The starting design is a 71-residue minibinder set against a bacterial ATP synthase F1 complex delta/epsilon subunit N-terminal domain-containing protein.

Target sequence: MAVTFHLEILTPNGSELDEQVVSIVAPGELGYLGVLANHAPLITTLSIGDLKVTFEGNREKHYRITGGILKVARNEAVLLTESIEESGE

Starting binder sequence: EEEREREIWRVLYNKKDGVLYAFLRDDDDDDDDGDEDLSFVKIDLRMFSPKLIPFILSVFSRFGVDVEIID

Predicted complex (target, then binder):
Amino acid sequence: MAVTFHLEILTPNGSELDEQVVSIVAPGELGYLGVLANHAPLITTLSIGDLKVTFEGNREKHYRITGGILKVARNEAVLLTESIEESGE
Amino acid sequence: EEEREREIWRVLYNKKDGVLYAFLRDDDDDDDDGDEDLSFVKIDLRMFSPKLIPFILSVFSRFGVDVEIID
């Protein structure tokens, strides 16, 4: 039973990720914050740090971002950042 | 203590301050409609290069948010 939401990660170079995901854990200014499907609307800034994305099928990917903005609404999340790297650890 | 169950429908970016004002609106008719009840969140974008601002605003526009820039 995988309830998902649409995550898009954007940089000035374009769309870096555009997939359905199960959850994310992002580096908020006050600490890490988690987002699940159908969560309440949210807009906040993110610090430099690690972004964990969990996909359907128990796949996890880890990224390093340089901070940004996270907007969540209507079962979609948009993460804006200057740069992002997959940190395959 | 505010609850964030509203939708962002408009953003204003103040170029002088580097602050984005994200306006919230309920589509809930809890009150009789008739009162102006404007809520907004301030988002400090000074941590970002000014050249990234058009990119950020274009993303809001992509999601149907009304975007305006003020000096």

Nothing here has been assayed: all structures and effects on binding are a model's predictions.

The binder's helix lays L52, F55, I56, V59 and F63 across a largely hydrophobic target surface that includes L10, P12, I69, V78 and L80. Binder loop residues L45 and F48 also meet target I69, while binder I8, I43 and F60 gather around the target's own I43. Salt bridges join binder E7 to target R74 and binder R62 to target E8.

## Trial 1

Against the target, the R4Q+E7L+F55E+R62K variant is predicted to perform worse than the starting design, and is dropped. It cannot be placed reliably, so its contacts are unknown. F55E puts a charge where a helix ring lay against target L10, T11, P12 and L80, and E7L removes the acid paired with target R74. Both are plausible causes, but neither is isolated.

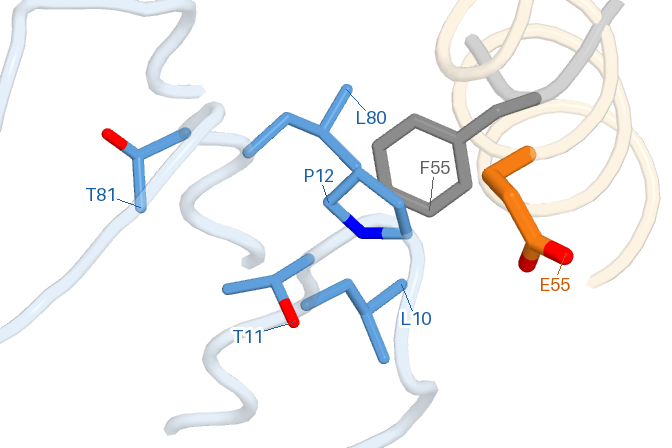
F55E beside target L10, T11, P12 and L80, with the old side chain gray, the new one orange and target residues blue. Throughout, dashed lines are the polar contacts of just the one model drawn; the text follows the consensus of the predictions, so the two can differ.

## Trial 2

Here I8L raises predicted binding and becomes the best design so far. On the binder's first strand, isoleucine touched target I43 and K71; leucine keeps only K71, while binder R6 gains contact with target P41. Moving the side chain's branch point may let the strand settle differently.

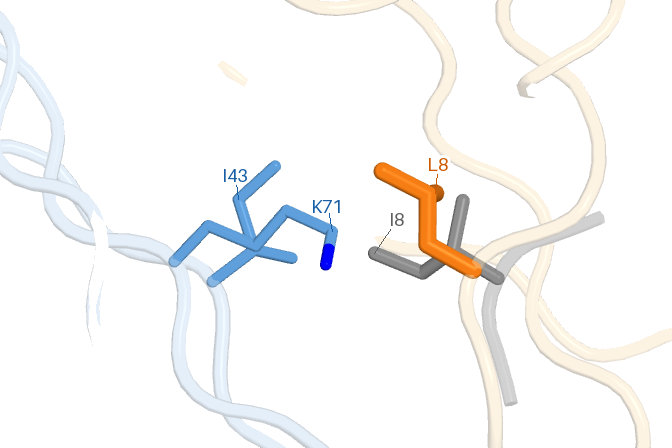
I8L with target I43 and K71.

## Trial 3

One would expect A22S+V59M to bind more weakly than the best design so far, so it is set aside. On the second strand, serine touches target I43 as alanine did. On the helix, methionine keeps target L80 but trades L10 for K71 and V78. Binder W9 gains target P41 and L42, while binder R6 and L8 lose their contacts. The longer methionine may displace L8, or the serine hydroxyl may suit its nonpolar neighbor poorly.

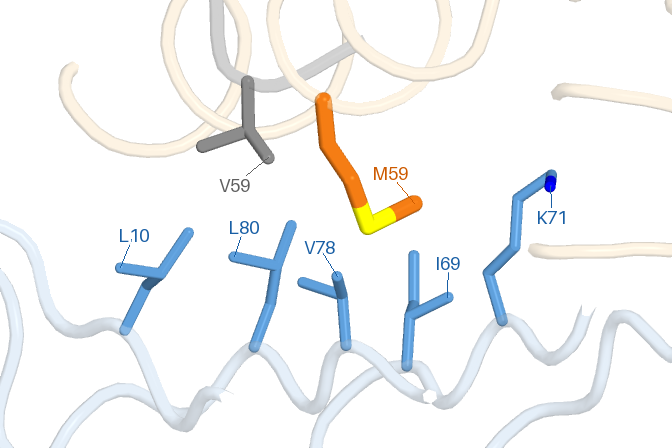
V59M with target L10, K71, V78 and L80.

## Trial 4

The helix swaps L52F+F63K strengthen modelled binding, and both are kept. Phenylalanine retains leucine's contacts with target P12 and E82 and extends to G68, L80 and T81. Lysine still touches target V78 and adds a salt bridge to target E8, as suits a hydrocarbon stem with a charged tip. Binder S49 also gains a hydrogen bond to target E82. Either swap could account for the gain.

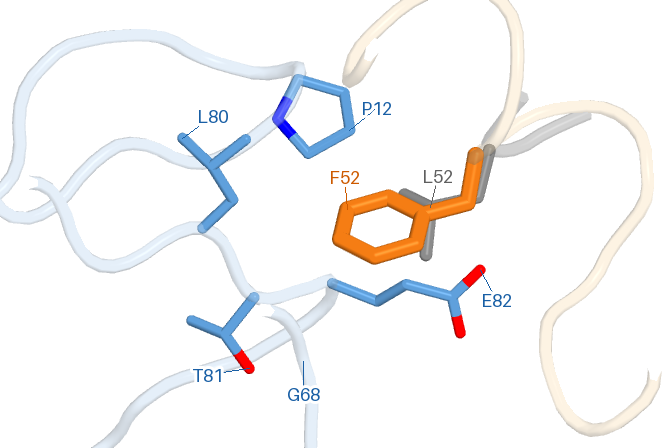
L52F with target P12, G68, L80, T81 and E82.

## Trial 5

With D37F, the complex is predicted to hold about as well as before. Neither aspartate nor phenylalanine makes lasting contact with the target from this binder loop, which probably explains the tolerance. D37 stays.

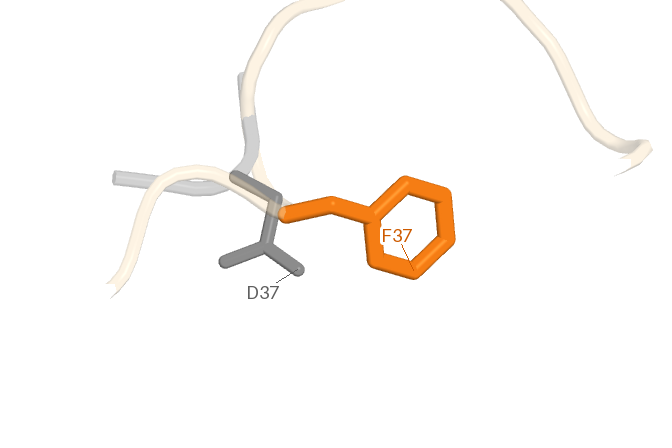
D37F, with no target residue near enough to draw.

## Trial 6

The W9F+V59T variant is computed to perform roughly on par with the best design so far, and is not adopted. Neither ring at binder strand position 9 engages the target steadily. On the helix, threonine keeps valine's contact with target L80 but loses L10; its similar shape may make it an adequate substitute.

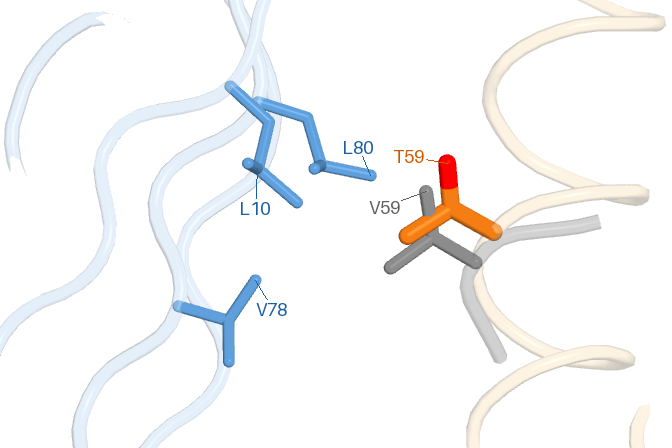
V59T with target L10, V78 and L80.

## Trial 7

Here E7D+R10A+I43L raises predicted binding, and all three strand swaps carry forward. Glutamate paired with target R74; the shorter aspartate pairs with target K71 and touches P41 and A73, while binder D27 takes up R74. Binder L43 reaches beyond target I43 to T44 and T45, and binder V41 now meets target I43 too. Binder position 10 has no lasting contact either way. Better charge pairing and broader packing may both contribute.

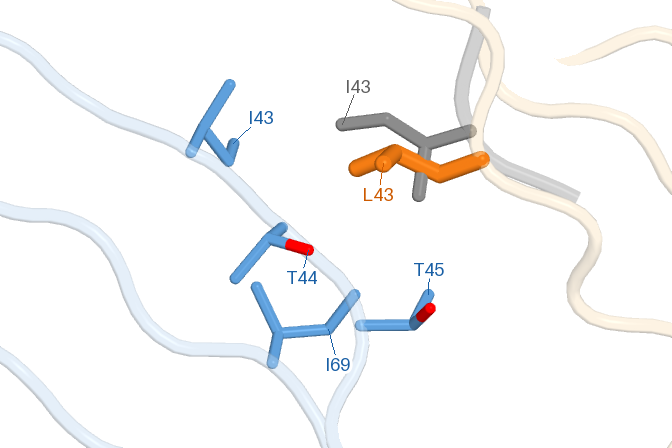
Binder I43L with target I43, T44, T45 and I69.

## Trial 8

One would expect the E3N variant to bind about as tightly as the best design so far. This loop position near the binder's N-terminus has no steady target partner with or without its charge. The swap is not kept.

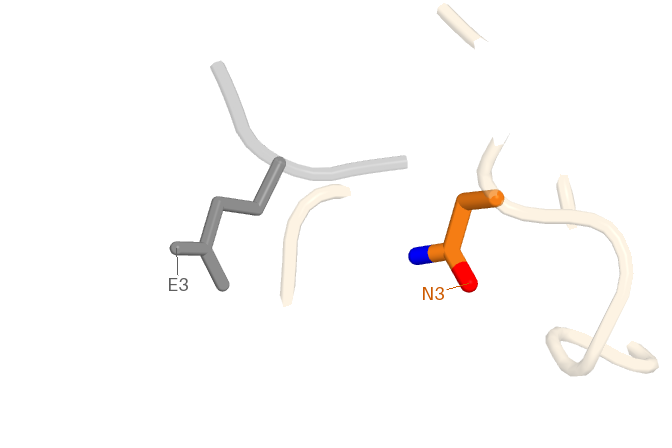
E3N, with the old binder laid onto the new pose and no target residue close enough to show.

## Trial 9

The combined swaps E2L+E3N+R6L+V59T strengthen modelled binding, giving the new best design so far. On the first strand, binder R6 sat against the like-charged target R74; leucine instead rests on target P41, and binder D7 leaves P41 and gains a salt bridge to R74. Binder T59 again loses target L10 and keeps L80, which binder F60 now also touches. The swapped loop positions make no lasting contact.

Since E3N and V59T appeared in neutral variants earlier, relief of charge repulsion by R6L is the likeliest explanation, though it is not tested alone.

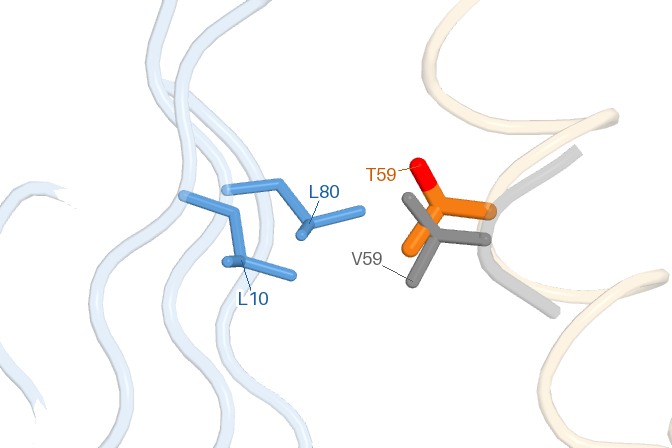
V59T with target L10 and L80.

## Trial 10

After F48M, the complex is predicted to remain about as stable as before, and F48 stays. In this binder loop, phenylalanine touched target T45 and G68, whereas methionine meets only G68. A flexible hydrophobic side chain appears to serve about as well as the ring.

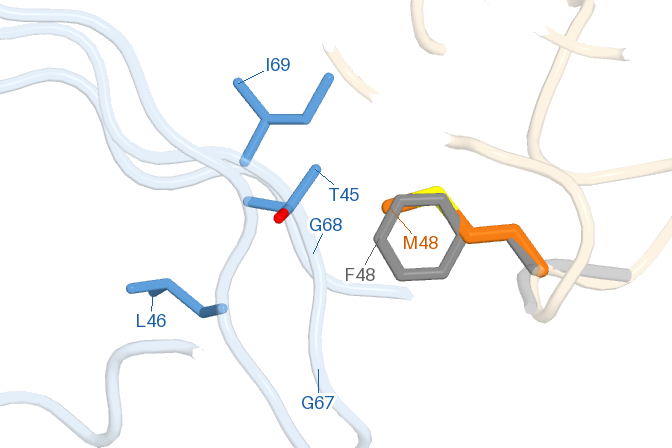
F48M with target T45, G68 and I69.

## Trial 11

Against the target, the L43F variant is predicted to perform worse than the best design so far, so leucine stays. From the third strand, the ring meets the same target residues, I43, T44 and T45. Binder S49 gains a backbone hydrogen bond to target E82, but binder D7 loses target K71 and A73, and binder D27 loses its salt bridge to target R74. The added bulk may shift the binder enough to separate these charges.

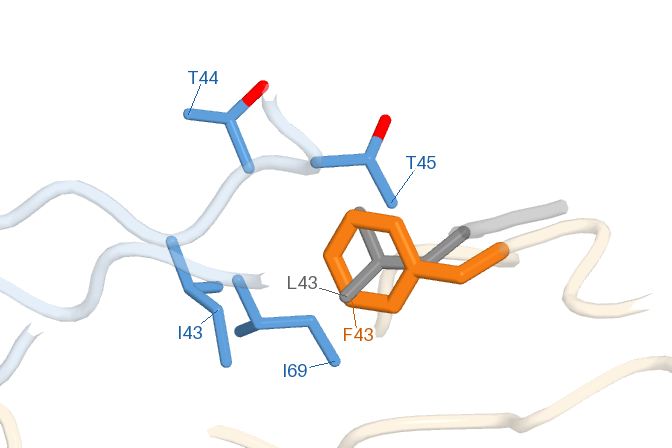
Binder L43F with target I43, T44, T45 and I69.

## Trial 12

Here L6M+L8M+L45F+F52Q sharply lowers predicted binding and is discarded. No trustworthy placement emerges, so only the old contacts can be read. Binder L6 touched target P41, binder L8 met target I43 and K71, and binder L45 grazed target T45 and I69. Binder F52 covered target G68, L80, T81 and E82. Replacing that ring with a polar amide is a reasonable suspect, though the other swaps may share the cost.

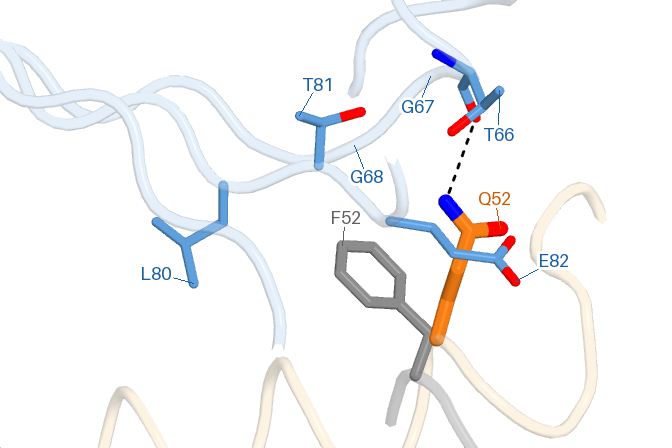
F52Q with target G68, L80, T81 and E82.

## Trial 13

One would expect E5Y+D28Q+V41L to bind more weakly than the best design so far, which stands. Binder loop residue E5 had a backbone hydrogen bond to target R74; tyrosine merely brushes target P41. On the third strand, leucine only skims target I43, where valine sat snugly. Binder position 28 has no steady partner either way. Binder L6, D7 and F60 also lose packing, suggesting a wider disturbance of the fit.

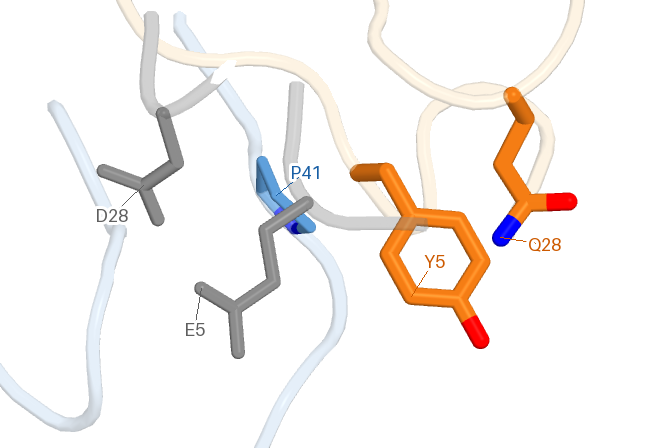
E5Y and D28Q with target P41, the old binder laid onto the new pose.

## Trial 14

The strand and loop swaps D7G+D27E+S39L weaken modelled binding and are dropped. Glycine gives up aspartate's salt bridges to target K71 and R74 and hardly reaches A73. Binder E27 preserves the pairing with target R74, and position 39 remains without lasting contact. This points to D7G, which removes a charge and may also loosen the first strand.

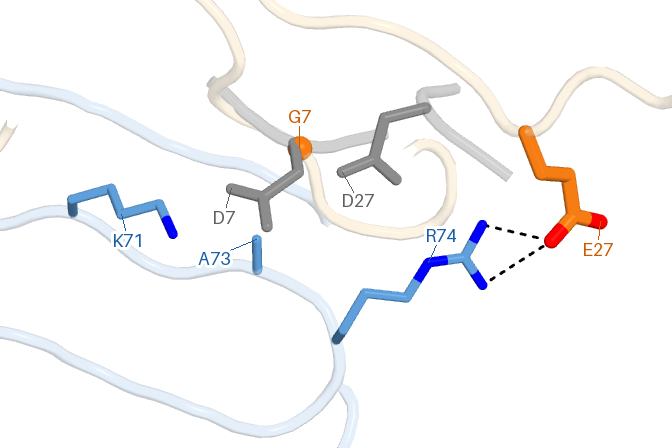
D7G and D27E with target K71, A73 and R74.

## Trial 15

Owing to L6V+F55A, the complex is predicted to weaken greatly, and neither swap is kept. Valine still meets target P41. On the helix, alanine retains only target P12 from the ring's footprint over L10, T11, P12 and L80. New contacts from binder F48 to target G67 and binder F52 to target P12 do not compensate. Lost hydrophobic burial at position 55 is the probable cause.

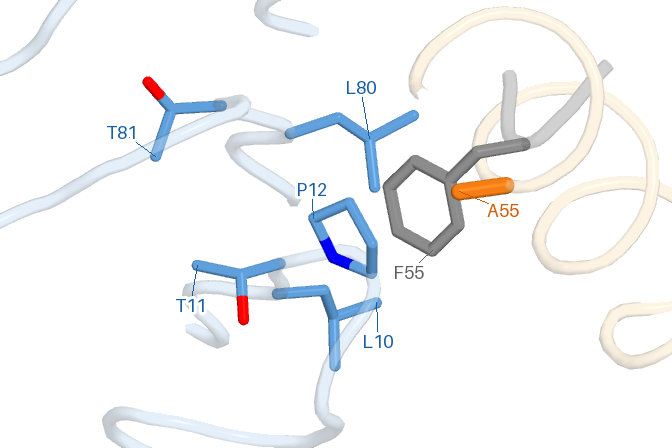
F55A with target L10, T11, P12 and L80.

## Trial 16

The L6M+F52Y+K63A variant is computed to perform far worse than the best design so far, and is set aside. Methionine keeps target P41. Tyrosine touches target P12 and E82 but loses G68, L80 and T81, perhaps because its hydroxyl cannot fit where the plain ring did. Alanine loses lysine's salt bridge to target E8 and its contact with V78. Binder D7, D27 and L8 also shed contacts, and the cost cannot be assigned to one swap.

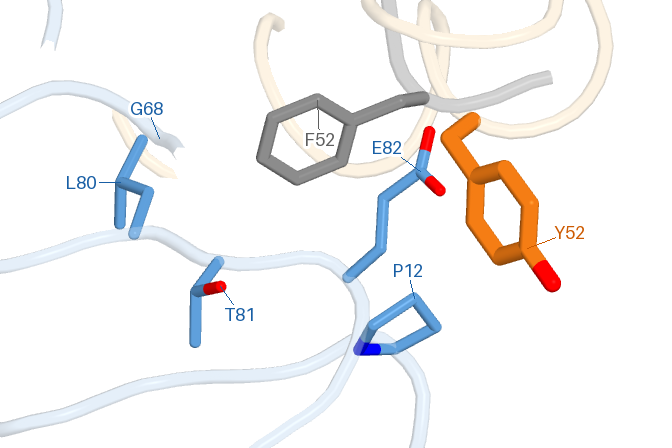
F52Y with target P12, G68, L80, T81 and E82.

## Trial 17

Here E1D+W9F+G34E raises predicted binding and is carried forward. Binder positions 1 and 34 lie in loops and position 9 on the first strand. None steadily touches the target before or after, so the contacts do not explain the gain.

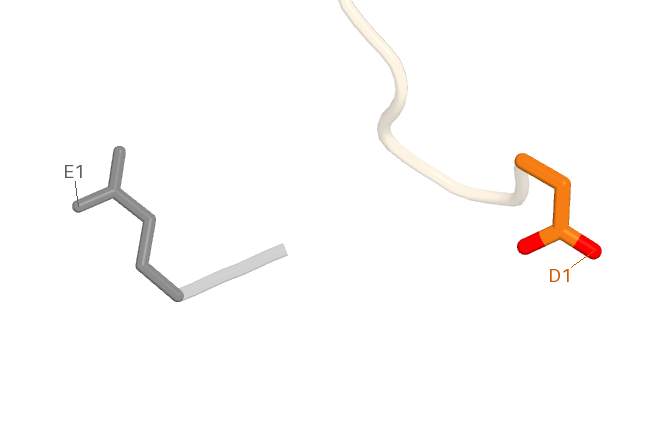
E1D, with the old binder laid onto the new pose and no target residue within drawing range.

## The resulting design

The trial 17 variant is the best overall. It has a confidently modelled interface and is predicted to bind far better than the starting design.

Final binder sequence: DLNRELDLFAVLYNKKDGVLYAFLRDDDDDDDDEDEDLSFVKLDLRMFSPKFIPFILSTFSRKGVDVEIID

It carries E1D+E2L+E3N+R6L+E7D+I8L+W9F+R10A+G34E+I43L+L52F+V59T+F63K.

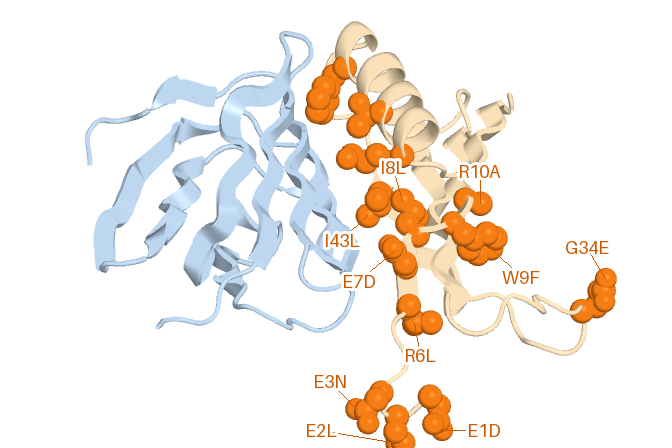
The whole final complex, with the target pale blue, the binder pale orange and side chains that differ from the start as orange spheres.

## What this target wants

The predictions favor a hydrophobic helix face over target L10, P12 and L80, with phenylalanine at binder positions 52 and 55, supported by I56 and F60. Every variant that makes either ring smaller or more polar fares worse, though always alongside other swaps. Binder position 59 accepts compact valine or threonine, and lysine at 63 can both lie against target V78 and pair with target E8.

On the strands, they favor leucine at binder positions 6, 8 and 43, with valine at 41, covering target P41 and I43 through T45. The basic target residues K71 and R74 are best met by acids, here binder D7 and D27.

They argue against a positive charge beside target R74, losing the acid at binder position 7, and an aromatic ring at binder position 43. Binder position 48 tolerates methionine, while positions without steady contacts are often forgiving but can still shift predicted binding.